Fitting a nanobody to a bacterial STAS/SEC14 domain protein

A tryptophan in one of the target's loops met the starting nanobody in two ways, offering its side chain for packing and its backbone for a hydrogen bond. The target was a bacterial STAS/SEC14 domain-containing protein, and beside that loop lay helices rich in aromatic residues. Nothing described here was made or measured: structures and binding effects alike were computed.

Target sequence: MIEIMPETAGKTLVVKAKGMLTSEDYEKIFIPQLKQLIDQFGKIRVLLYLDENFTGWELDAAWDDALFGLQHRHDFEKVAVVSDQQWVAWATKVGSYFMDGQVATYKISEFQNAITWIKG

Starting nanobody: QVQLVESGGGLVQAGGSLRLSCAASGITVSNALMGWYRQAPGKERELVAGIIGRLGLTGYADSVKGRFTISRDNAKNTVYLQMNSLKPEDTAVYYCAAIRLTDVKNQYWGQGTQVTVSS

This is the structural model for those sequences.
Amino acid sequence: MIEIMPETAGKTLVVKAKGMLTSEDYEKIFIPQLKQLIDQFGKIRVLLYLDENFTGWELDAAWDDALFGLQHRHDFEKVAVVSDQQWVAWATKVGSYFMDGQVATYKISEFQNAITWIKG
Amino acid sequence: QVQLVESGGGLVQAGGSLRLSCAASGITVSNALMGWYRQAPGKERELVAGIIGRLGLTGYADSVKGRFTISRDNAKNTVYLQMNSLKPEDTAVYYCAAIRLTDVKNQYWGQGTQVTVSS
Repeated sequence: MIEIMPETAGKTLVVKAKGMLTSEDYEKIFIPQLKQLIDQFGKIRVLLYLDENFTGWELDAAWDDALFGLQHRHDFEKVAVVSDQQWVAWATKVGSYFMDGQVATYKISEFQNAITWIKG
Repeated sequence: QVQLVESGGGLVQAGGSLRLSCAASGITVSNALMGWYRQAPGKERELVAGIIGRLGLTGYADSVKGRFTISRDNAKNTVYLQMNSLKPEDTAVYYCAAIRLTDVKNQYWGQGTQVTVSS
């Protein structure tokens, strides 16, 4: 499940992921919000907060996430991933090789640092 | 039941090459975060290389970039680590690891295969 967080403002989208991310979460919530901000601002910023209850993706959602990121790799100027899960820093490093913008990871205890960075 | 079986380790002289294999069952390698880790005596286990998802996006530790190549054969459900220009500091037990994209809270490990690089 995906939840738009109140820190969302301007060209910065802040979202929280809980449990499994589904194709419906991407098609009905995440992608429409991203496209609206890209249309309005050109280059955008995204903070993804992976809740401690985050369990993964539906396979179609994982595919859609990877494709959208590659198709729009020039449209993201900053991306932050906030999670305590060990695999996140590794997966984010791999993904960052294919993105033009800045990509950073933060622990959950560093959430305010991530907000300061993404809005800066 | 997830099973990861490493092979291809052994003794090799510095400058030599080895190819590690990880045969997977119970997990589809193209729907997973697949990685090679290593652990030298007295050191923490460290990620060496990873290959992720349907697109097969790859990444490497700085210490092995340009020398090691991760790849996979989806038809054989097998992941490989080609290790070239081996150095004594590459001596470690090498482990295959897997995380399903649908269940990232569970990480699976193979038994490990010893790589020893002599000067």

Numbering runs sequentially along each chain and follows no antibody scheme. The tryptophan was target Trp57, and the nanobody's third binding loop, CDR3, lay along it. CDR2 reached target Trp63, Val94 and Phe98, while CDR1 touched target Leu59 and Trp87. Each round made two replacements in the best design so far, called the template, and was compared with it. Below, residues belong to the nanobody unless marked as the target's.

Round 1 changed Leu55 to Phe in CDR2 and Val104 to Leu in CDR3. Leu55 had packed on target Trp63. Val104 had nestled against target Phe54 through Trp57 and Trp87, with a backbone hydrogen bond to target Thr55. In short, binding was likely worse. Phe55 shifted to target Ala66, while Leu104 kept the loop contacts but lost target Trp87. Compact valine may have fitted that corner better, though either replacement could have been responsible.

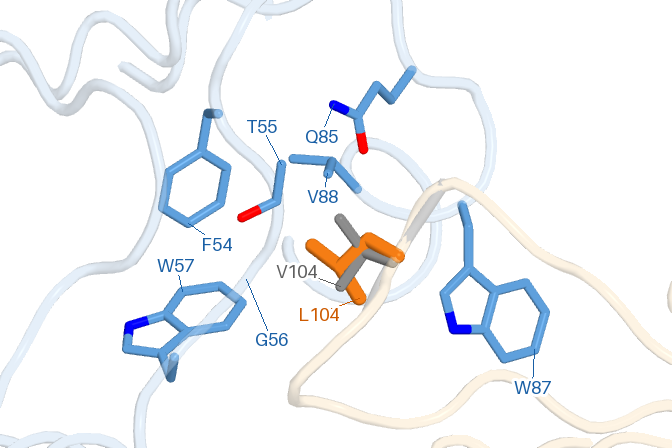
Val104 to Leu near target Phe54, Trp57 and Trp87, with the old side chain gray, the new one orange and target residues blue. These views use one predicted model apiece and draw its polar contacts as dashes; the text counts only contacts that most of the models share.

Round 2 changed Leu55 to Ile and Thr102 to Gln. The old residues had rested on target Trp63 and Leu59, respectively. With both present, the nanobody's grip was predicted to stay about the same, and the template stood. Ile55 moved to target Ala66, Leu67 and Leu70, and Gln102 stayed on target Leu59. One hydrophobic patch had apparently substituted for another.

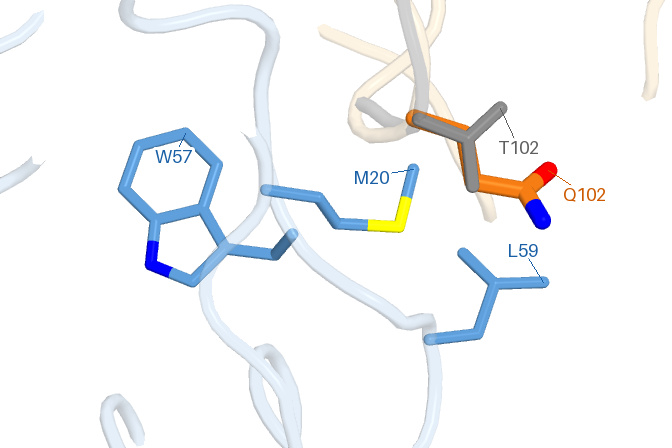
Thr102 to Gln beside target Met20, Trp57 and Leu59.

Round 3 changed Leu55 to Lys and Leu101 to Lys. Leu55 had touched target Trp63, and Leu101 had packed on target Trp57 and Leu59, bonding to the backbone of the former. The predicted effect was strongly detrimental. Lys55 only grazed target Leu70. Lys101 kept the backbone bond, reached target Trp63 and formed a salt bridge with target Asp60, but gave up the leucine's packing. An exposed salt bridge was probably poor payment for the lost hydrophobic contact.

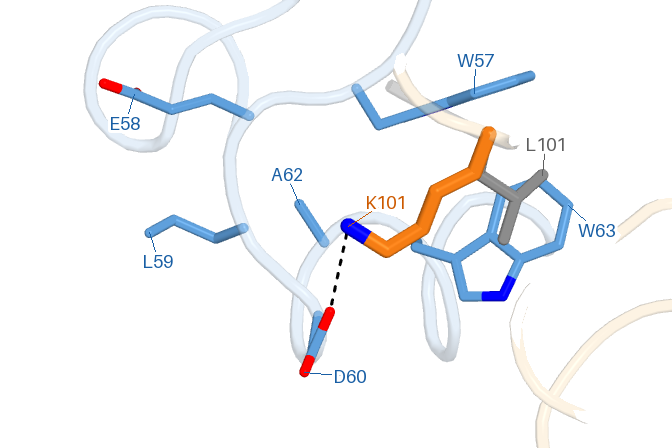
Leu101 to Lys among target Trp57, Leu59, Asp60 and Trp63.

Round 4 changed Thr102 to Glu and Lys105 to Arg. Thr102 had lain on target Leu59, and Lys105 had hydrogen-bonded to the backbone of target Glu52. The variant roughly kept its predicted affinity and was not adopted. Glu102 still touched target Leu59, and Arg105 traded the hydrogen bond for packing on target Thr55. Asp103 lost its own backbone bond to that threonine, suggesting that neither bond was essential.

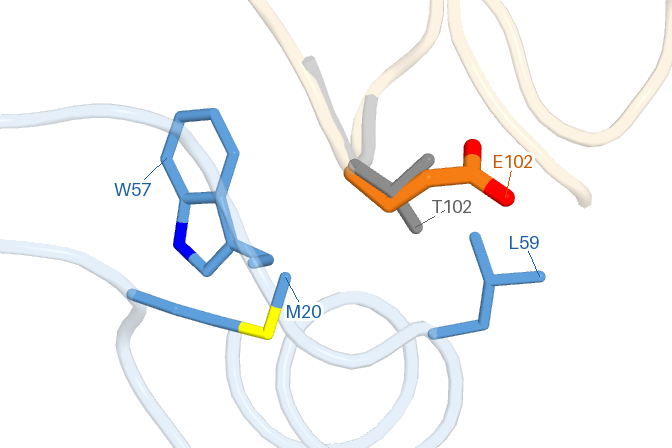
Thr102 to Glu near target Trp57 and Leu59.

Round 5 changed Gly50 to Met and Asp103 to Leu. Gly50, in CDR2, had scarcely reached target Trp90, and Asp103 had made the backbone bond to target Thr55. The call was that predicted binding fell sharply. The variant could not be placed reliably on the target, so its contacts were unknown. Crowding at the former glycine or a disturbed CDR3 shape were both plausible.

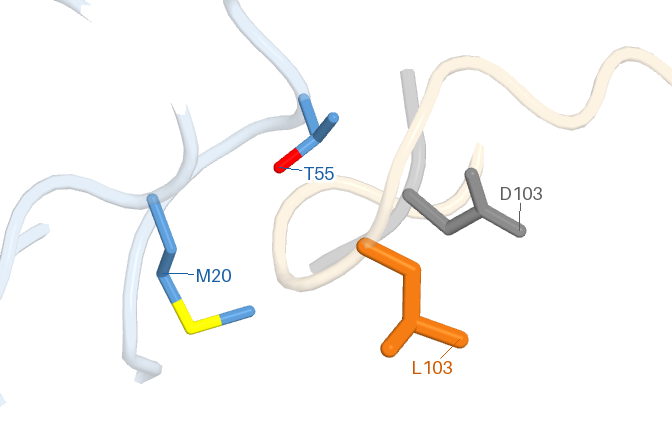
Asp103 to Leu near target Met20 and Thr55, with the variant laid onto the template's pose.

Round 6 changed Arg54 to Leu, at a CDR2 position that had packed on target Trp63, and Asp103 to Thr, beside target Thr55. The short version was much weaker predicted binding, with no trustworthy arrangement of the complex. Arginine can lay its flat, charged tip against an aromatic ring, which leucine cannot imitate, but the loss of Asp103 might have mattered as much.

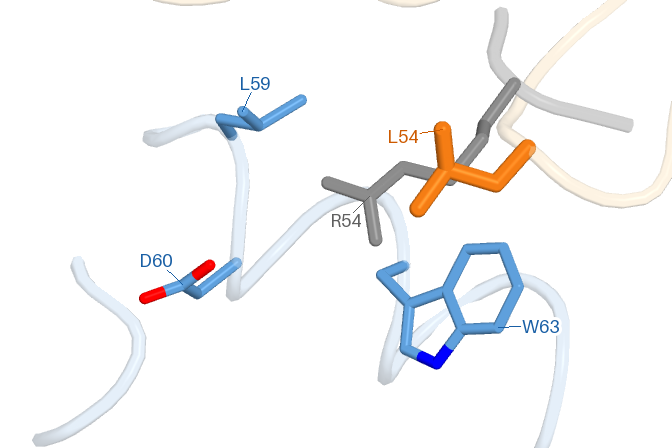
Arg54 to Leu near target Leu59, Asp60 and Trp63.

Round 7 changed Leu101 to Tyr and Asp103 to Thr. The leucine had sat on target Trp57 and Leu59, and the aspartate had bonded to target Thr55. With this pair in place, the hold was expected to loosen greatly. The binding geometry was again uncertain. A rigid ring may have been too bulky for position 101, although the threonine clouded that reading.

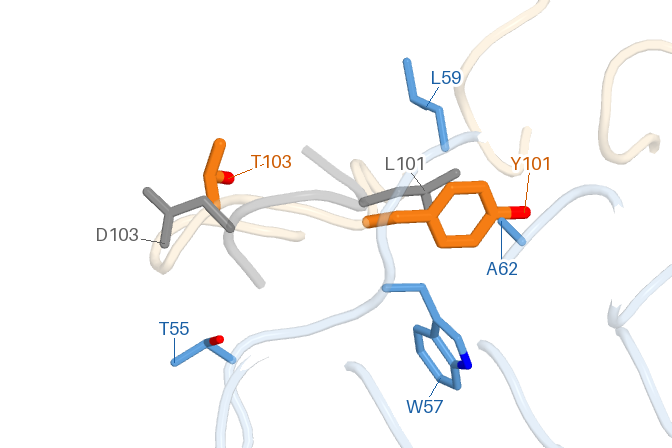
Leu101 to Tyr and Asp103 to Thr along target Thr55, Trp57 and Leu59.

Round 8 changed Gly59 to Met and Asp103 to Ser. Gly59, in CDR2, had brushed target Val94 and Tyr97, far from the bond between Asp103 and target Thr55. The computed effect was severely unfavorable, and no dependable complex emerged. Every variant lacking Asp103 had now fared this way. Since its backbone bond had seemed dispensable, the side chain perhaps helped shape CDR3, but it was never replaced alone.

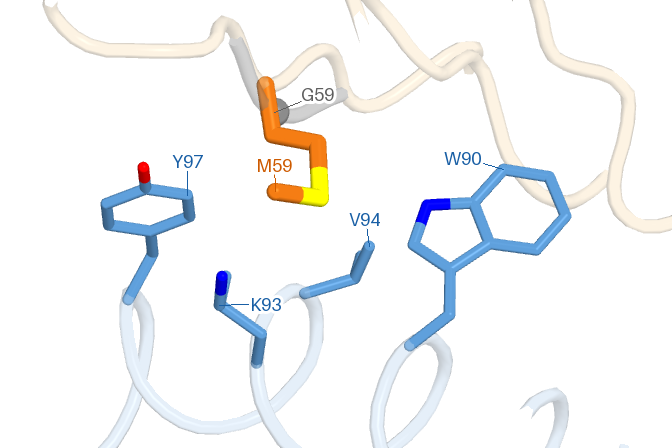
Gly59 to Met facing target Lys93, Val94 and Tyr97.

Round 9 changed Gly50 to Lys and Thr58 to Met, both in CDR2. The glycine had been in faint contact with target Trp90, and the threonine with target Val94 and Tyr97. This variant lost much of its predicted affinity and found no convincing placement. A long, charged side chain may have been hard to accommodate against the target's helix.

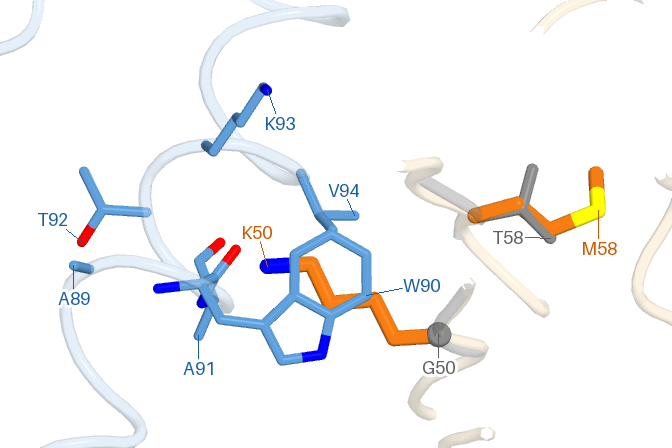
Gly50 to Lys and Thr58 to Met near target Trp90, Lys93 and Val94, with the variant laid onto the template's pose.

Round 10 changed Thr58 to His and Lys105 to Leu. Thr58 had skimmed target Val94 and Tyr97, while Lys105 had bonded to target Glu52. Predicted binding came out essentially flat, so the starting design remained the template. His58 touched the same residues just as lightly, and Leu105 only brushed target Phe54, Thr55 and Gln85. Position 105 again looked like a tolerant edge.

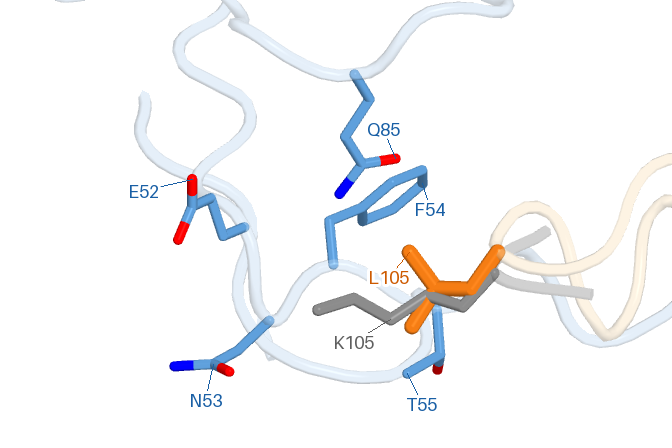
Lys105 to Leu near target Glu52, Phe54, Thr55 and Gln85.

Round 11 changed Ile52 to Lys and Thr58 to His. Ile52, in CDR2, had packed on target Ala91 and Val94, and Thr58 had lightly touched target Val94 and Tyr97. In brief, binding was likely better, and this variant became the template. Lys52 made only slight contact with target Asp65 and Val94, but His58 now packed on target Tyr97 and Phe98. Leu33 moved from target Trp87 to Ala91 and Val94, and framework Tyr37 reached target Trp90. Because His58 had brought no gain alongside Leu105, removing the isoleucine may have let the nanobody settle differently, bringing the histidine ring against the aromatics.

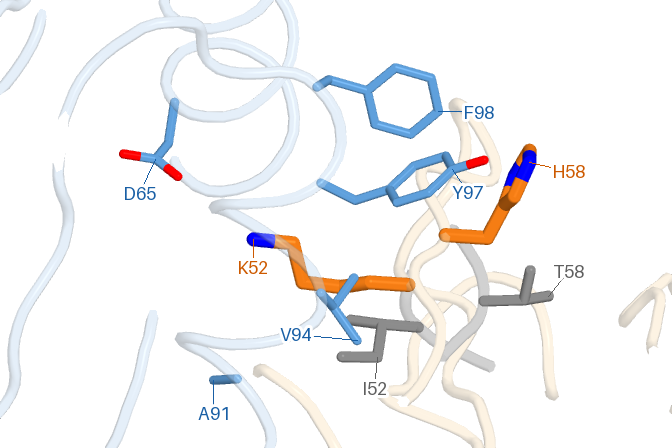
Ile52 to Lys and Thr58 to His near target Asp65, Val94, Tyr97 and Phe98.

Round 12 changed Arg54 to Gln and His58 to Ala. These had packed on target Trp63 and on target Tyr97 and Phe98, respectively. Given both replacements, the modelled grip slackened greatly. Gln54 still met target Trp63, but Ala58 hardly reached the aromatics, and Leu55 lost contact with target Leu67. Removing the ring was a likely cost, and removing the positive charge may have been another.

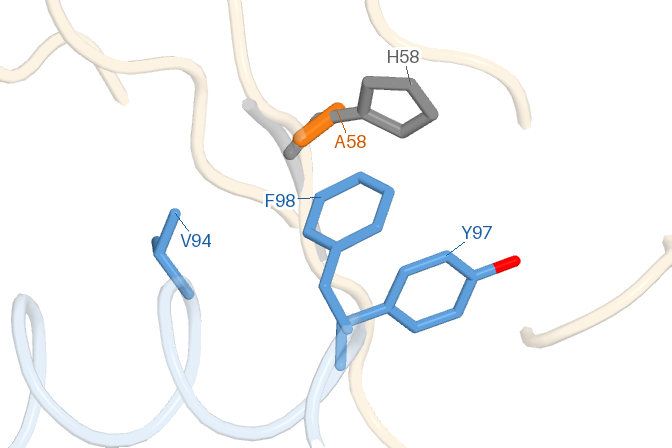
His58 to Ala opposite target Val94, Tyr97 and Phe98.

Round 13 changed Gly50 to Trp and Ala97 to Val. Gly50 had grazed target Trp90 and Val94, and Ala97, in CDR3, had packed on that same tryptophan. The predicted effect was detrimental. Val97 kept its contact and Trp50 packed on target Lys93 and Val94, but Leu33 lost target Ala91 and Val94, and framework Leu47 lost target Lys93. The large ring seemed to displace its neighbors from the helix.

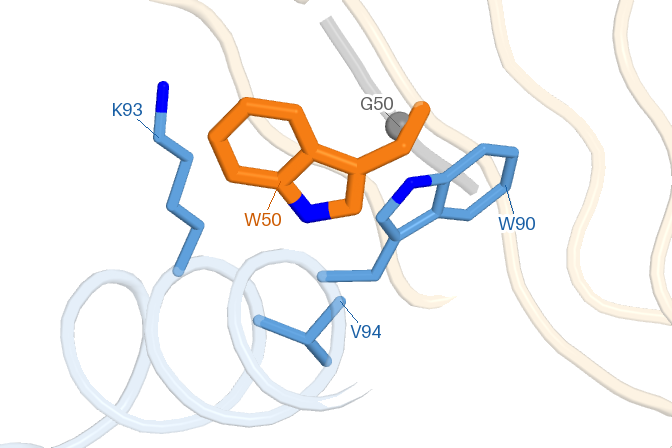
Gly50 to Trp against target Trp90, Lys93 and Val94.

Round 14 changed Arg54 to Asp and Leu101 to Phe. Arg54 had rested on target Trp63, and Leu101 had both packed on and bonded to target Trp57. The variant suffered a large loss of predicted affinity, and its position on the target was unresolved. Aspartate might have been repelled by nearby target Asp60, and phenylalanine, like tyrosine earlier, might have been too bulky.

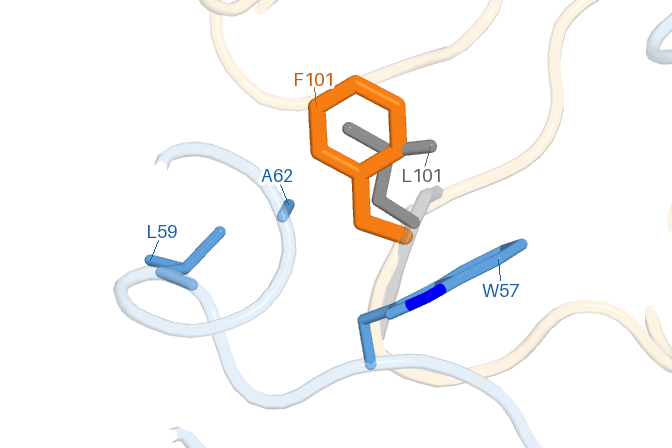
Leu101 to Phe beside target Trp57, Leu59 and Ala62.

Round 15 changed Thr102 to Ser and Val104 to His. Thr102 had touched target Leu59, while Val104 had filled the corner between the target's loop and its Trp87. The prediction put binding far down, without a credible docked structure. Position 102 had tolerated other polar residues, so suspicion fell mainly on the larger, more polar histidine in valine's snug place.

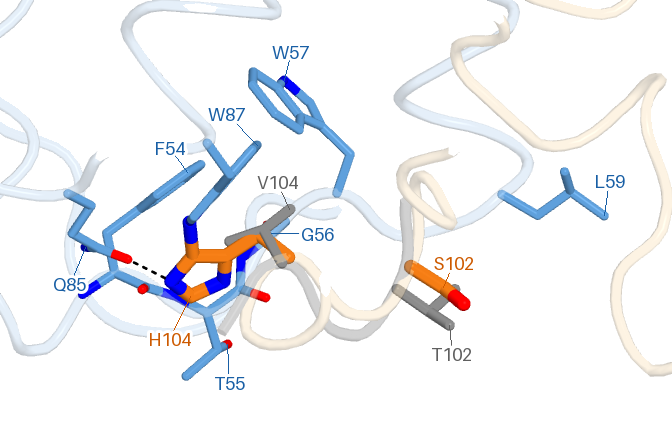
Val104 to His and Thr102 to Ser along target Phe54, Trp57, Leu59 and Trp87.

Round 16 changed Gly35 to Trp in CDR1 and Ile51 to Ala in CDR2. They had only just reached target Trp90 and Val94, respectively. The upshot was likely much worse binding. Trp35 packed on target Trp90, but Tyr37 and Ala97 lost that partner, and Leu33 slipped from target Val94 back to Trp87. Ala51 made no consistent contact. The new ring probably crowded out existing packing, and trimming the isoleucine may have weakened the support for CDR2.

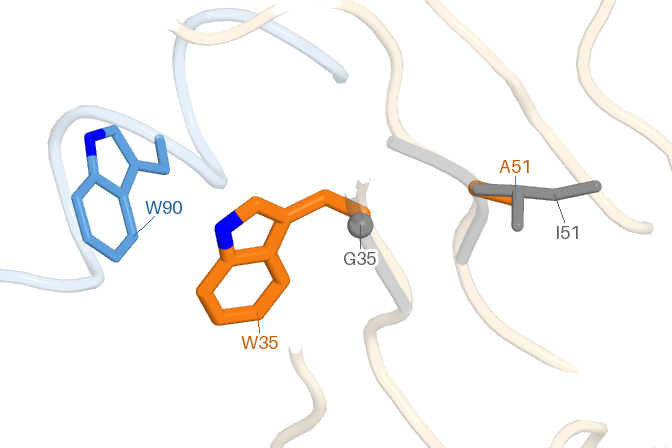
Gly35 to Trp and Ile51 to Ala, shown with target Trp90.

Round 17 changed Gly59 to Phe and Ile99 to Met. Gly59 had hovered near target Lys93, Val94 and Tyr97, and Ile99, in CDR3, had packed on target Trp87 and Trp90. With both present, the hold was predicted to tighten, and the variant became the template. Phe59 packed on the residues the glycine had only approached, though Tyr60 lost contact with target Tyr97. Met99 kept the isoleucine's partners. The ring probably filled vacant space, although methionine may have contributed, and the earlier loss with Met59 could have come from the accompanying Ser103.

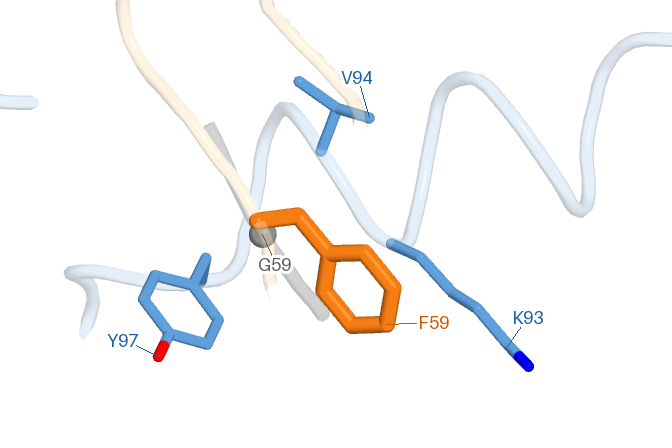
Gly59 to Phe facing target Lys93, Val94 and Tyr97.

Round 18 changed Leu33 to Ile and Phe59 to Trp. Leu33, in CDR1, had packed on target Trp90, Ala91 and Val94, and Phe59 on target Lys93, Val94 and Tyr97. The computed effect was unfavorable. Trp59 reached no new partners, and Ile33 lost target Val94, although Leu57 gained target Leu70. Isoleucine's earlier branching may have shortened its reach, or the larger ring may have fitted less well.

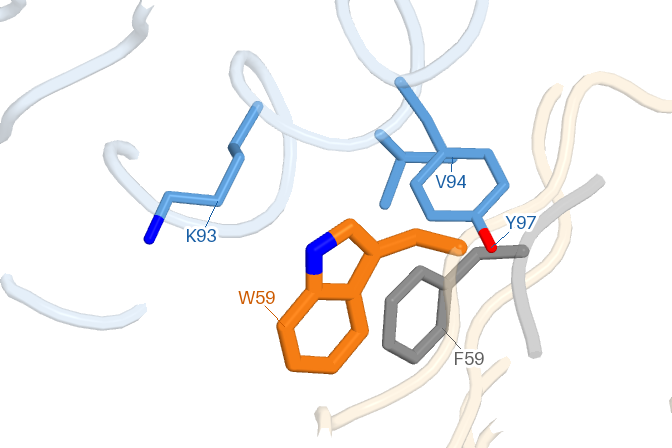
Phe59 to Trp beside target Lys93, Val94 and Tyr97.

The best design overall came from round 17 and carried Ile52 to Lys, Thr58 to His, Gly59 to Phe and Ile99 to Met. It was predicted to bind better than the start, and its interface was modelled with confidence.

Final nanobody: QVQLVESGGGLVQAGGSLRLSCAASGITVSNALMGWYRQAPGKERELVAGIKGRLGLHFYADSVKGRFTISRDNAKNTVYLQMNSLKPEDTAVYYCAAMRLTDVKNQYWGQGTQVTVSS

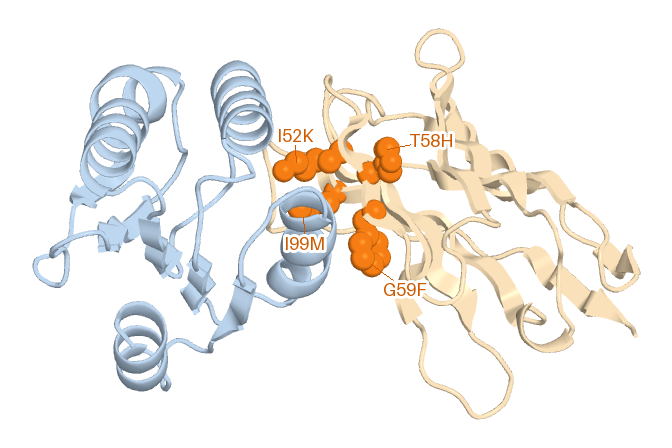
The whole final complex, with the target pale blue, the nanobody pale orange and the side chains that differ from the start as orange spheres.

The predictions favored close, largely hydrophobic packing on this target, with the caution that all replacements came in pairs. Along the target's Trp57 loop, they favored the aliphatic Leu101 and Val104, each holding a backbone hydrogen bond. They also favored keeping Asp103, as well as Arg54, which in the final model packed on target Trp63 and formed a salt bridge with target Asp60. Position 55 suited leucine or isoleucine, while positions 102 and 105 allowed some variety.

On the target helix running from Trp87 to Tyr97, the preferred arrangement had Leu33, Tyr37, Leu47, Ala97 and Met99 gathered around target Trp90. It paired Lys52 with His58, which lay on target Phe98, and set Phe59 against target Lys93, Val94 and Tyr97. The predictions argued against lysine at 55 and 101, rings at 101 and 104, and large side chains in place of Gly35 or Gly50. Added bulk was favored where it seemed to fill an empty space and leave the neighboring contacts largely intact.